Nanobody designs against a HIRAN domain-containing protein

The target was a HIRAN domain-containing protein from Pelagibacterium luteolum, and the sequence used may be just one domain of it.

Target sequence: MAFAAGGAAPAFASTVRSARSWEMATYVCNTDNCALPPVAGANLTLSPDPSRAYDTQSVLLEHNGQKLGYLPRHIGHLVSGMLSLGIPIEAQVRRVRTAPRLKIDIALKASA

The site combined a helical stretch (R73, H74, I75, H77, L78, G81, M82, L85), strand residues (A19 to W22, M24, A110 to A112) and the loop residues Q57 and I87. The binder was a nanobody of 112 residues.

Starting design: EVQLVESGGGLVQAGGSLRLSCVASGISSLSEFMAWYRQPPGNERDWVATIAFSFTFYADSVKGRFTVSRDNAKNTLYLQMNSLEPEDTATYYCWDFVKSIWGQGTLVTVSS

The two are predicted to dock like this:
Amino acid sequence: MAFAAGGAAPAFASTVRSARSWEMATYVCNTDNCALPPVAGANLTLSPDPSRAYDTQSVLLEHNGQKLGYLPRHIGHLVSGMLSLGIPIEAQVRRVRTAPRLKIDIALKASA
Amino acid sequence: EVQLVESGGGLVQAGGSLRLSCVASGISSLSEFMAWYRQPPGNERDWVATIAFSFTFYADSVKGRFTVSRDNAKNTLYLQMNSLEPEDTATYYCWDFVKSIWGQGTLVTVSS
Repeated sequence: MAFAAGGAAPAFASTVRSARSWEMATYVCNTDNCALPPVAGANLTLSPDPSRAYDTQSVLLEHNGQKLGYLPRHIGHLVSGMLSLGIPIEAQVRRVRTAPRLKIDIALKASA
Repeated sequence: EVQLVESGGGLVQAGGSLRLSCVASGISSLSEFMAWYRQPPGNERDWVATIAFSFTFYADSVKGRFTVSRDNAKNTLYLQMNSLEPEDTATYYCWDFVKSIWGQGTLVTVSS
């Protein structure tokens, strides 16, 4: 299973048979106002957020209608572009650590 | 060890064209998710173009003038830059989203 970003250097799932699917490890940025952290395995909603002044290609992550935070900038640029083309992308929580600070590791999965 | 190496930069007059290349070395190939970024003198690195599977998308400032493509047989990512303007002056970098690696950069200078 491949992971990237957030200081981890994970193996990548760079070769995908027939369906041209992939998985990318990343994490949630800007979690300071997250009151109700998700659990591992939770599926997250990805919502482009062009209203952010200095990053109009940002992607908001939500769980059960609650804002968790945003994708890292470079990952947001990729995901925002893919979503605008109608490419389905799934986001799932892999690990949550609450001390000393909230850290939410996630996987992004896409098929084309 | 995988390295990304950009080439094709140089000095060009406004209205001119350049084609940049990014080659992956070692035993790995370019991932399905690649991008070009650029860093104008004294500024932060800005997103230019992305290729994801067969889909391409571009920053508004370069739409219609720049084309990203790749040749998997040559393991090479390209950026064709037409109708260059002085504002396109920057160091151009390729980025592999899956491996989370940058190239060394290639300088493009557009004179009026």

Numbering is sequential along each chain and follows no antibody scheme. All structures and binding effects here, however plausible, were computed and never measured. Each design was built on the best design so far and compared with it. The starting design could not be placed on the target with confidence.

With E32R/F57Y/F97R installed, the nanobody was predicted to be an inferior binder. The mutations reversed a charge in CDR1, added a hydroxyl in CDR2 and replaced a CDR3 ring with a positive side chain. There was no reliable pose before or after, so no contact explained the loss, and the mutations were dropped.

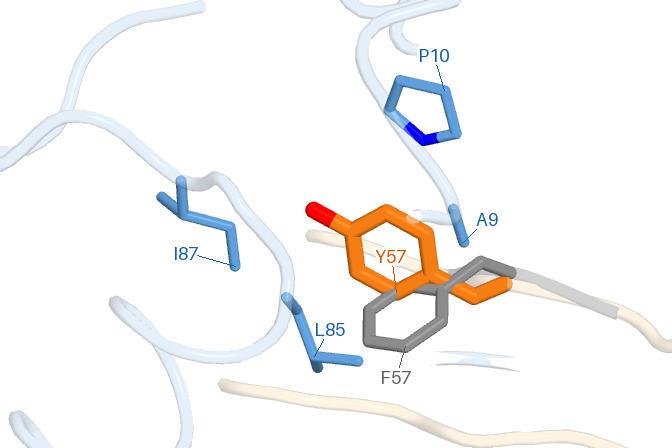
F57Y near target A9, P10, L85 and I87, with the old binder laid onto the new pose; in the close-ups the old side chain is gray, the new one orange and target residues blue. Only one of the repeated predictions is pictured each time, with dashes for its possible hydrogen bonds; the text counts only contacts that most of the models share.

For the F55H variant, binding was expected to stay level with the starting design. Histidine put a smaller, more polar ring into CDR2, but the binder's placement remained uncertain. The mutation was not kept.

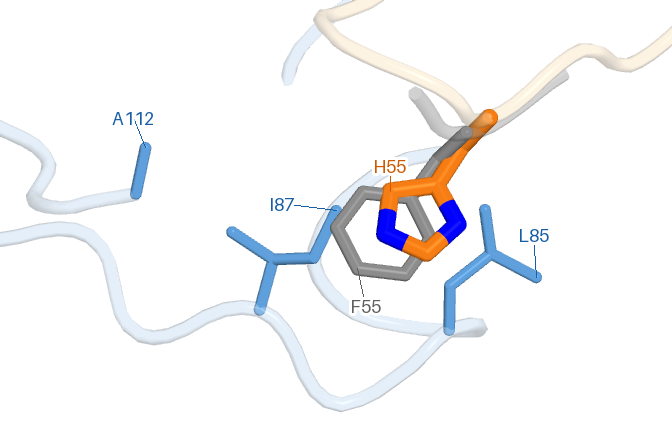
F55H with target L85, I87 and A112.

F55T/V98A/K99L had as its predicted consequence a loss in complex formation. It shortened side chains in CDR2 and CDR3 and exchanged a CDR3 charge for a hydrophobic group. Without a trustworthy pose or separate variants, the loss could not be assigned to any one of them, and all were discarded.

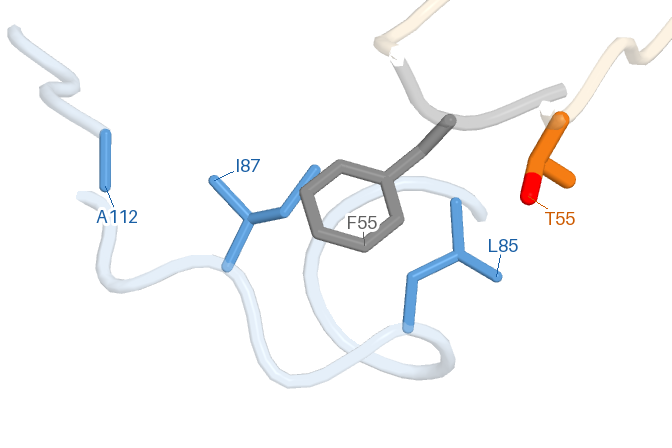
F55T with target L85, I87 and A112.

With F55M, the binder was expected to bind less tightly. Methionine kept the position hydrophobic while trading a rigid ring for a flexible chain. The model again settled on no pose that could explain the result, and the starting design stayed.

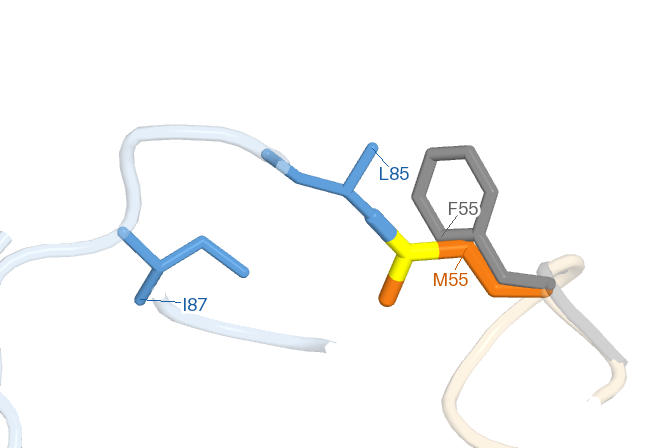
F55M near target L85 and I87, with the old binder laid onto the new pose.

Installing F57G gave what was predicted to be a poorer binder. Glycine removed a CDR2 ring entirely and would have loosened the backbone. Either change might have mattered, but with the pose unresolved they could not be told apart. F57 was retained.

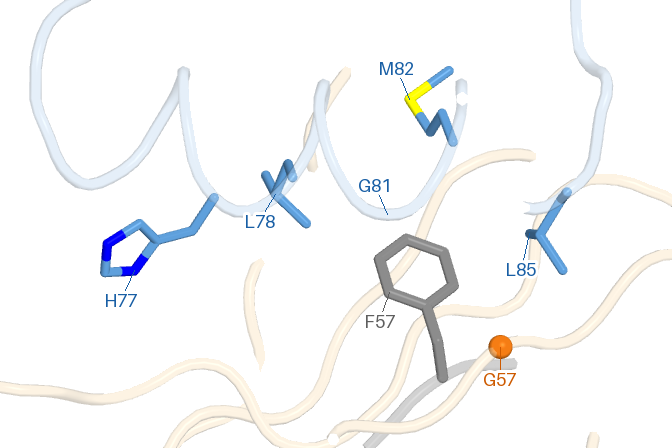
F57G with target H77, L78, G81, M82 and L85.

Once A52W/F55R/F97V was introduced, binding was expected to increase greatly over the starting design, and a confident pose appeared. In CDR2, the new W52 packed against target W22, M82, I87 and A110 to A112, while R55 only grazed target I87. In CDR3, V97 lay against target W22 and L78.

The broad indole seemed well suited to a largely nonpolar surface spanning helix and strands, and valine offered a compact hydrophobic fit beside the target's tryptophan. This comparison alone could not divide the credit. All three mutations were carried forward in the best design so far.

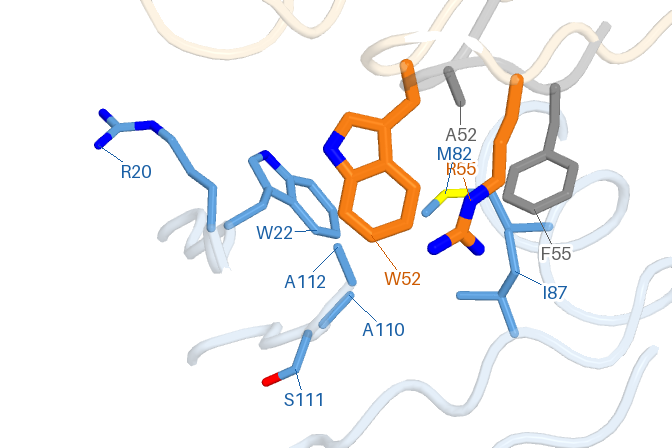
A52W and F55R with target R20, W22, M82, I87, A110, S111 and A112.

For F53G, the predicted effect on complex formation was a loss. The CDR2 ring had rested on target R20, which glycine hardly reached. Binder F57 picked up a contact with target G81, evidently not enough to compensate. An aromatic face can lie along an arginine's aliphatic stem or flat guanidinium group, and losing that cover was a likely cost. F53 stayed.

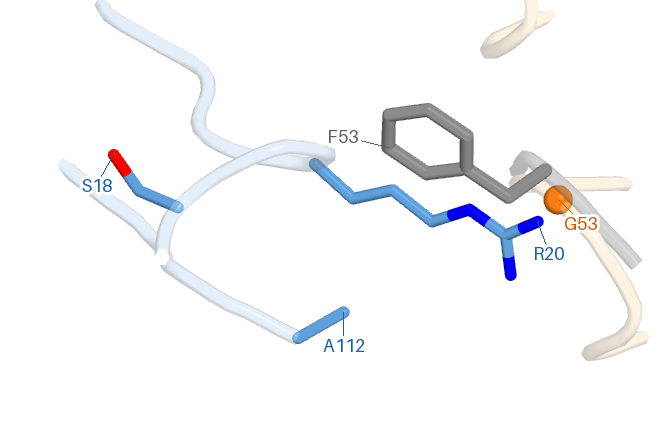
F53G with target S18, R20 and A112.

With W52F, the binder was expected to bind about as tightly. Phenylalanine still met target M82, I87, S111 and A112 but no longer reached W22 or A110. Elsewhere, binder W47 lost target G81 and binder W102 lost target H74. The thinner contacts did not account for the level result, which suggested that a smaller aromatic ring supplied most of what this position needed. With no gain, W52 was kept.

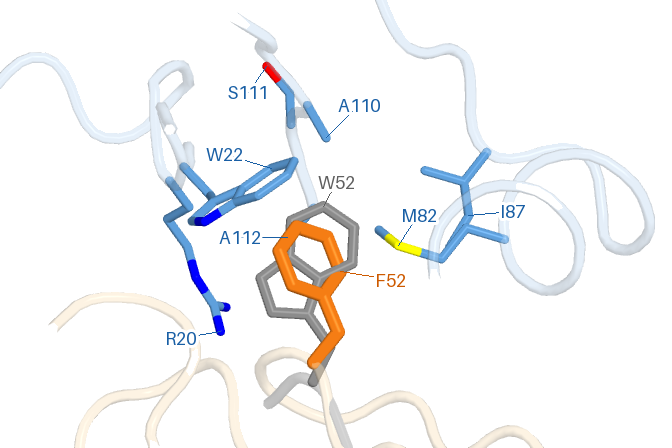
W52F with target R20, W22, M82, I87, A110, S111 and A112.

With W95Y in place, the design was modelled as an inferior binder. At the base of CDR3, tryptophan had touched both target M24 and H74, whereas tyrosine held only H74. Binder T50 also lost its contact with target L78. The larger ring system was probably needed to span the gap from strand to helix, and it was retained.

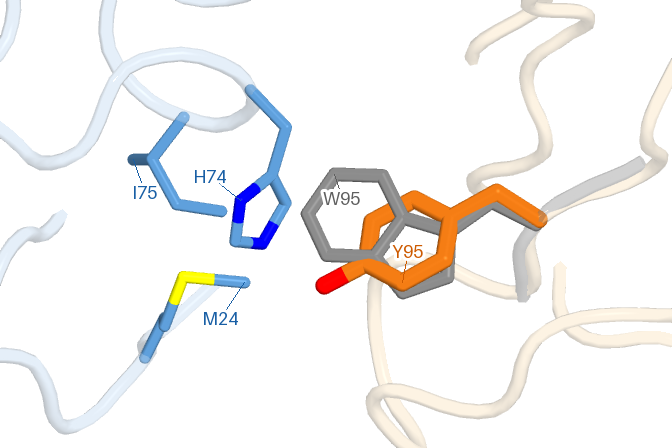
W95Y near target M24, H74 and I75, with the old binder laid onto the new pose.

In the W52L/T56V/F57Y variant, predicted binding fell far below that of the best design so far. Of the wide patch that W52 had covered, leucine reached only target A112. T56 had brushed target L85, but valine made no lasting contact. Y57 kept target L85 and I87 and lost the M82 contact that phenylalanine had made, while binder W47 gained target L78.

Both positions 52 and 57 had thus let go of target M82. Since phenylalanine had been tolerated at 52, losing the aromatic ring there was a plausible cause, though the other mutations could have contributed. None was kept.

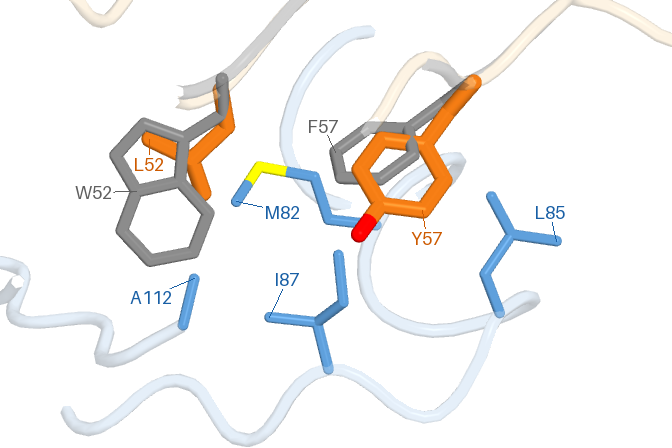
W52L and F57Y near target M82, L85, I87 and A112, with the old binder laid onto the new pose.

The computed consequence of V97Y was a large loss in complex formation. Valine had fitted against target W22 and L78, and with tyrosine the binder no longer had a dependable pose. The ring may have been too bulky for that space, or its hydroxyl may have been unwelcome among nonpolar neighbours. V97 stayed.

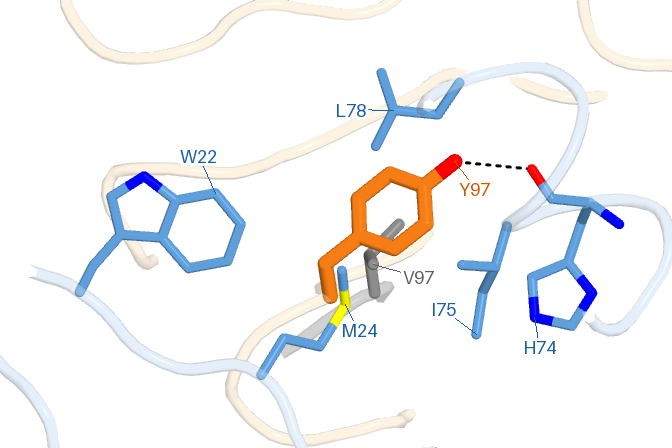
V97Y with target W22, M24, H74, I75 and L78.

With R55L, the binder was expected to bind more tightly. Arginine had made only a glancing contact with target I87, whereas leucine packed against target R20. Binder W52 gained target R20 and S21, and binder F57 gave up target I87 for L78. Removing a positive charge near R20 may have let CDR2 settle closer to the strand. Hydrophobicity was not a general rule here, since F55M had been predicted to hurt in the unposed starting design. R55L joined the best design so far.

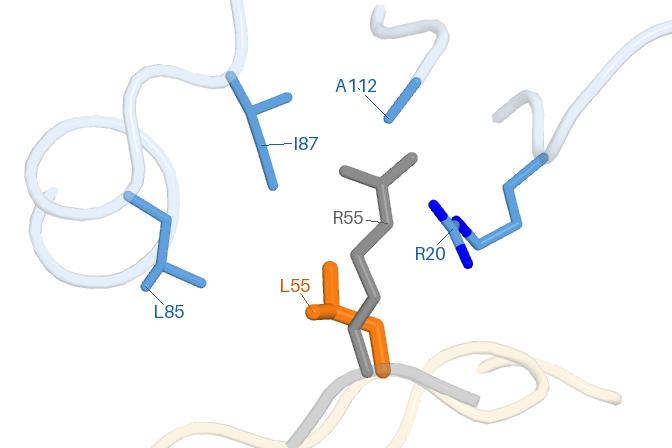
R55L with target R20, L85, I87 and A112.

Installing F33H produced what was predicted to be a far inferior binder. Phenylalanine in CDR1 had packed on target W22, L78 and M82. Histidine kept those contacts and added a hydrogen bond to W22, and binder W95 gained target L78. However, binder W47 lost target G81, and binder W52 lost target R20 and S21.

Burying a polar ring in this hydrophobic cluster probably cost more in shed water than the hydrogen bond returned. Touching the same residues did not make the two rings equivalent, and F33 was retained.

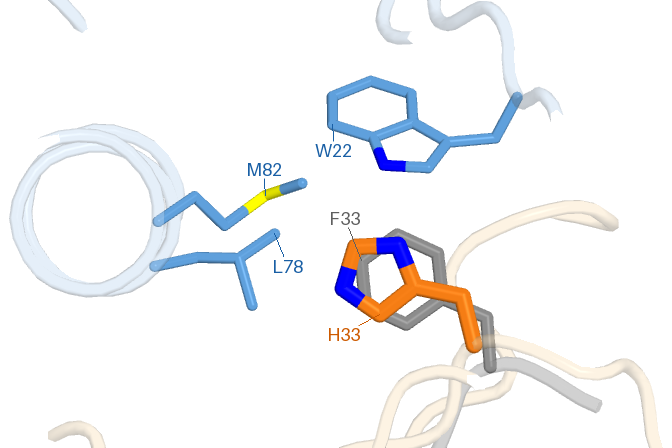
F33H with target W22, L78 and M82.

Once S100E was made, binding was expected to increase relative to the best design so far. The CDR3 serine had made no consistent contact, while the longer glutamate reached target M24 and packed against it. No salt bridge appeared for it, so the gain may have come from its methylene groups meeting the methionine, although a wider effect of the negative charge was possible. S100E was carried forward.

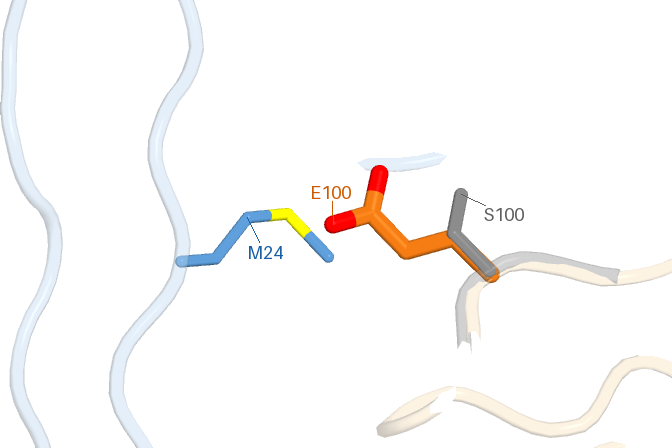
S100E with target M24.

For V97F, the predicted result was a large loss in complex formation. Restoring the starting residue replaced valine's packing on target W22 and L78 with a complex that could not be placed confidently. Phenylalanine lacks tyrosine's hydroxyl yet had the same effect, which pointed to bulk as the shared problem. This reversion also indicated that F97V had been an important part of the earlier triple mutation. V97 was kept.

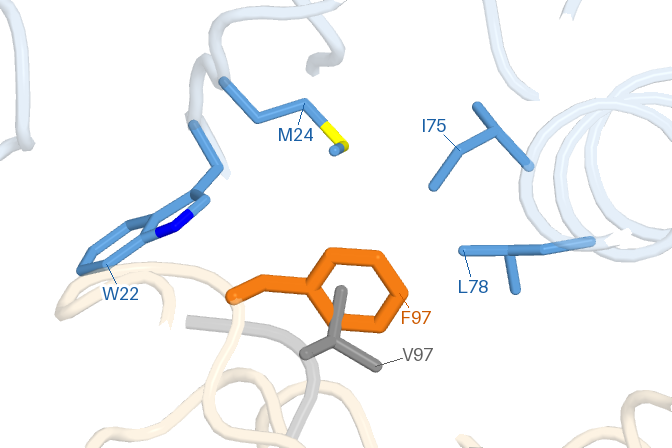
V97F with target W22, M24, I75 and L78.

With F33Y/S54V/L55P, the binder was expected to bind far less tightly. Beforehand, F33 had sat against target W22, L78 and M82, S54 had just touched target R20, and L55 had come to rest on target L85. Afterwards no reliable pose remained. A hydroxyl in the hydrophobic cluster could have been costly, and valine and proline could have reshaped CDR2, but their effects were not separated. The mutations were dropped.

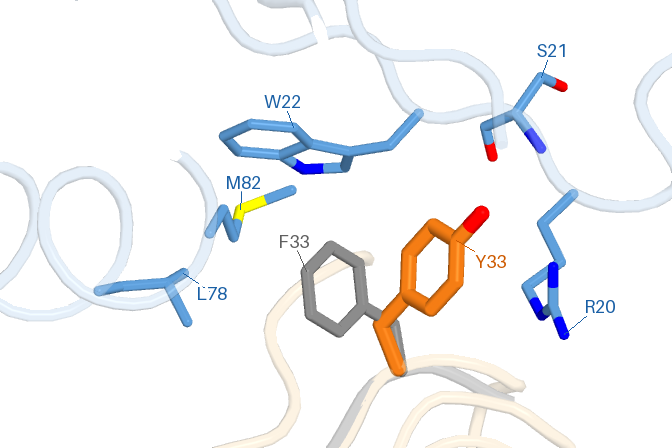
F33Y near target R20, S21, W22, L78 and M82, with the variant laid onto the earlier design's pose.

The best design overall carried A52W/F55L/F97V/S100E. It had a confident modelled interface and was predicted to bind far better than the start.

Final design: EVQLVESGGGLVQAGGSLRLSCVASGISSLSEFMAWYRQPPGNERDWVATIWFSLTFYADSVKGRFTVSRDNAKNTLYLQMNSLEPEDTATYYCWDVVKEIWGQGTLVTVSS

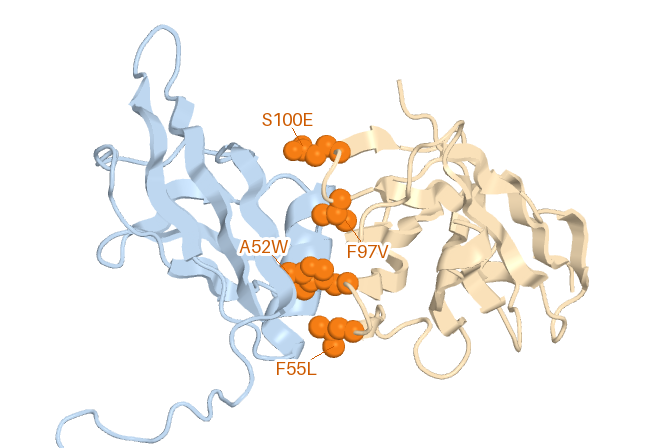
The whole final complex, with the target pale blue, the binder pale orange and side chains that differ from the start shown as orange spheres.

For this target, the predictions favored nonpolar cover of the patch around its W22, L78 and M82. On the binder, that meant phenylalanine at 33, a compact valine at 97 and an aromatic ring at 52, where tryptophan and phenylalanine did about equally well. F57 lay along the target helix from L78 to L85, and T50 touched L78. Around this centre, the models preferred a ring at 53 against target R20, leucine over arginine at 55, tryptophan at 95 bridging target M24 and H74, and glutamate over serine at 100 beside M24.

The binder's framework held the helix from R73 onward. D46 formed a salt bridge with target R73, which also met E44 and a backbone hydrogen bond from R45. Y37 hydrogen-bonded to the backbone of target H74, and W102 packed on that residue. W47 made a backbone hydrogen bond to target H77 and packed on H77 and G81. These framework positions were never mutated, so their importance was inferred from contacts alone.

The predictions argued most strongly against an aromatic ring at binder position 97 and histidine at 33, and also against glycine at 53 and tyrosine at 95. Leucine at 52, tyrosine at 33 or 57 and proline at 55 were suspect, but appeared only in combinations.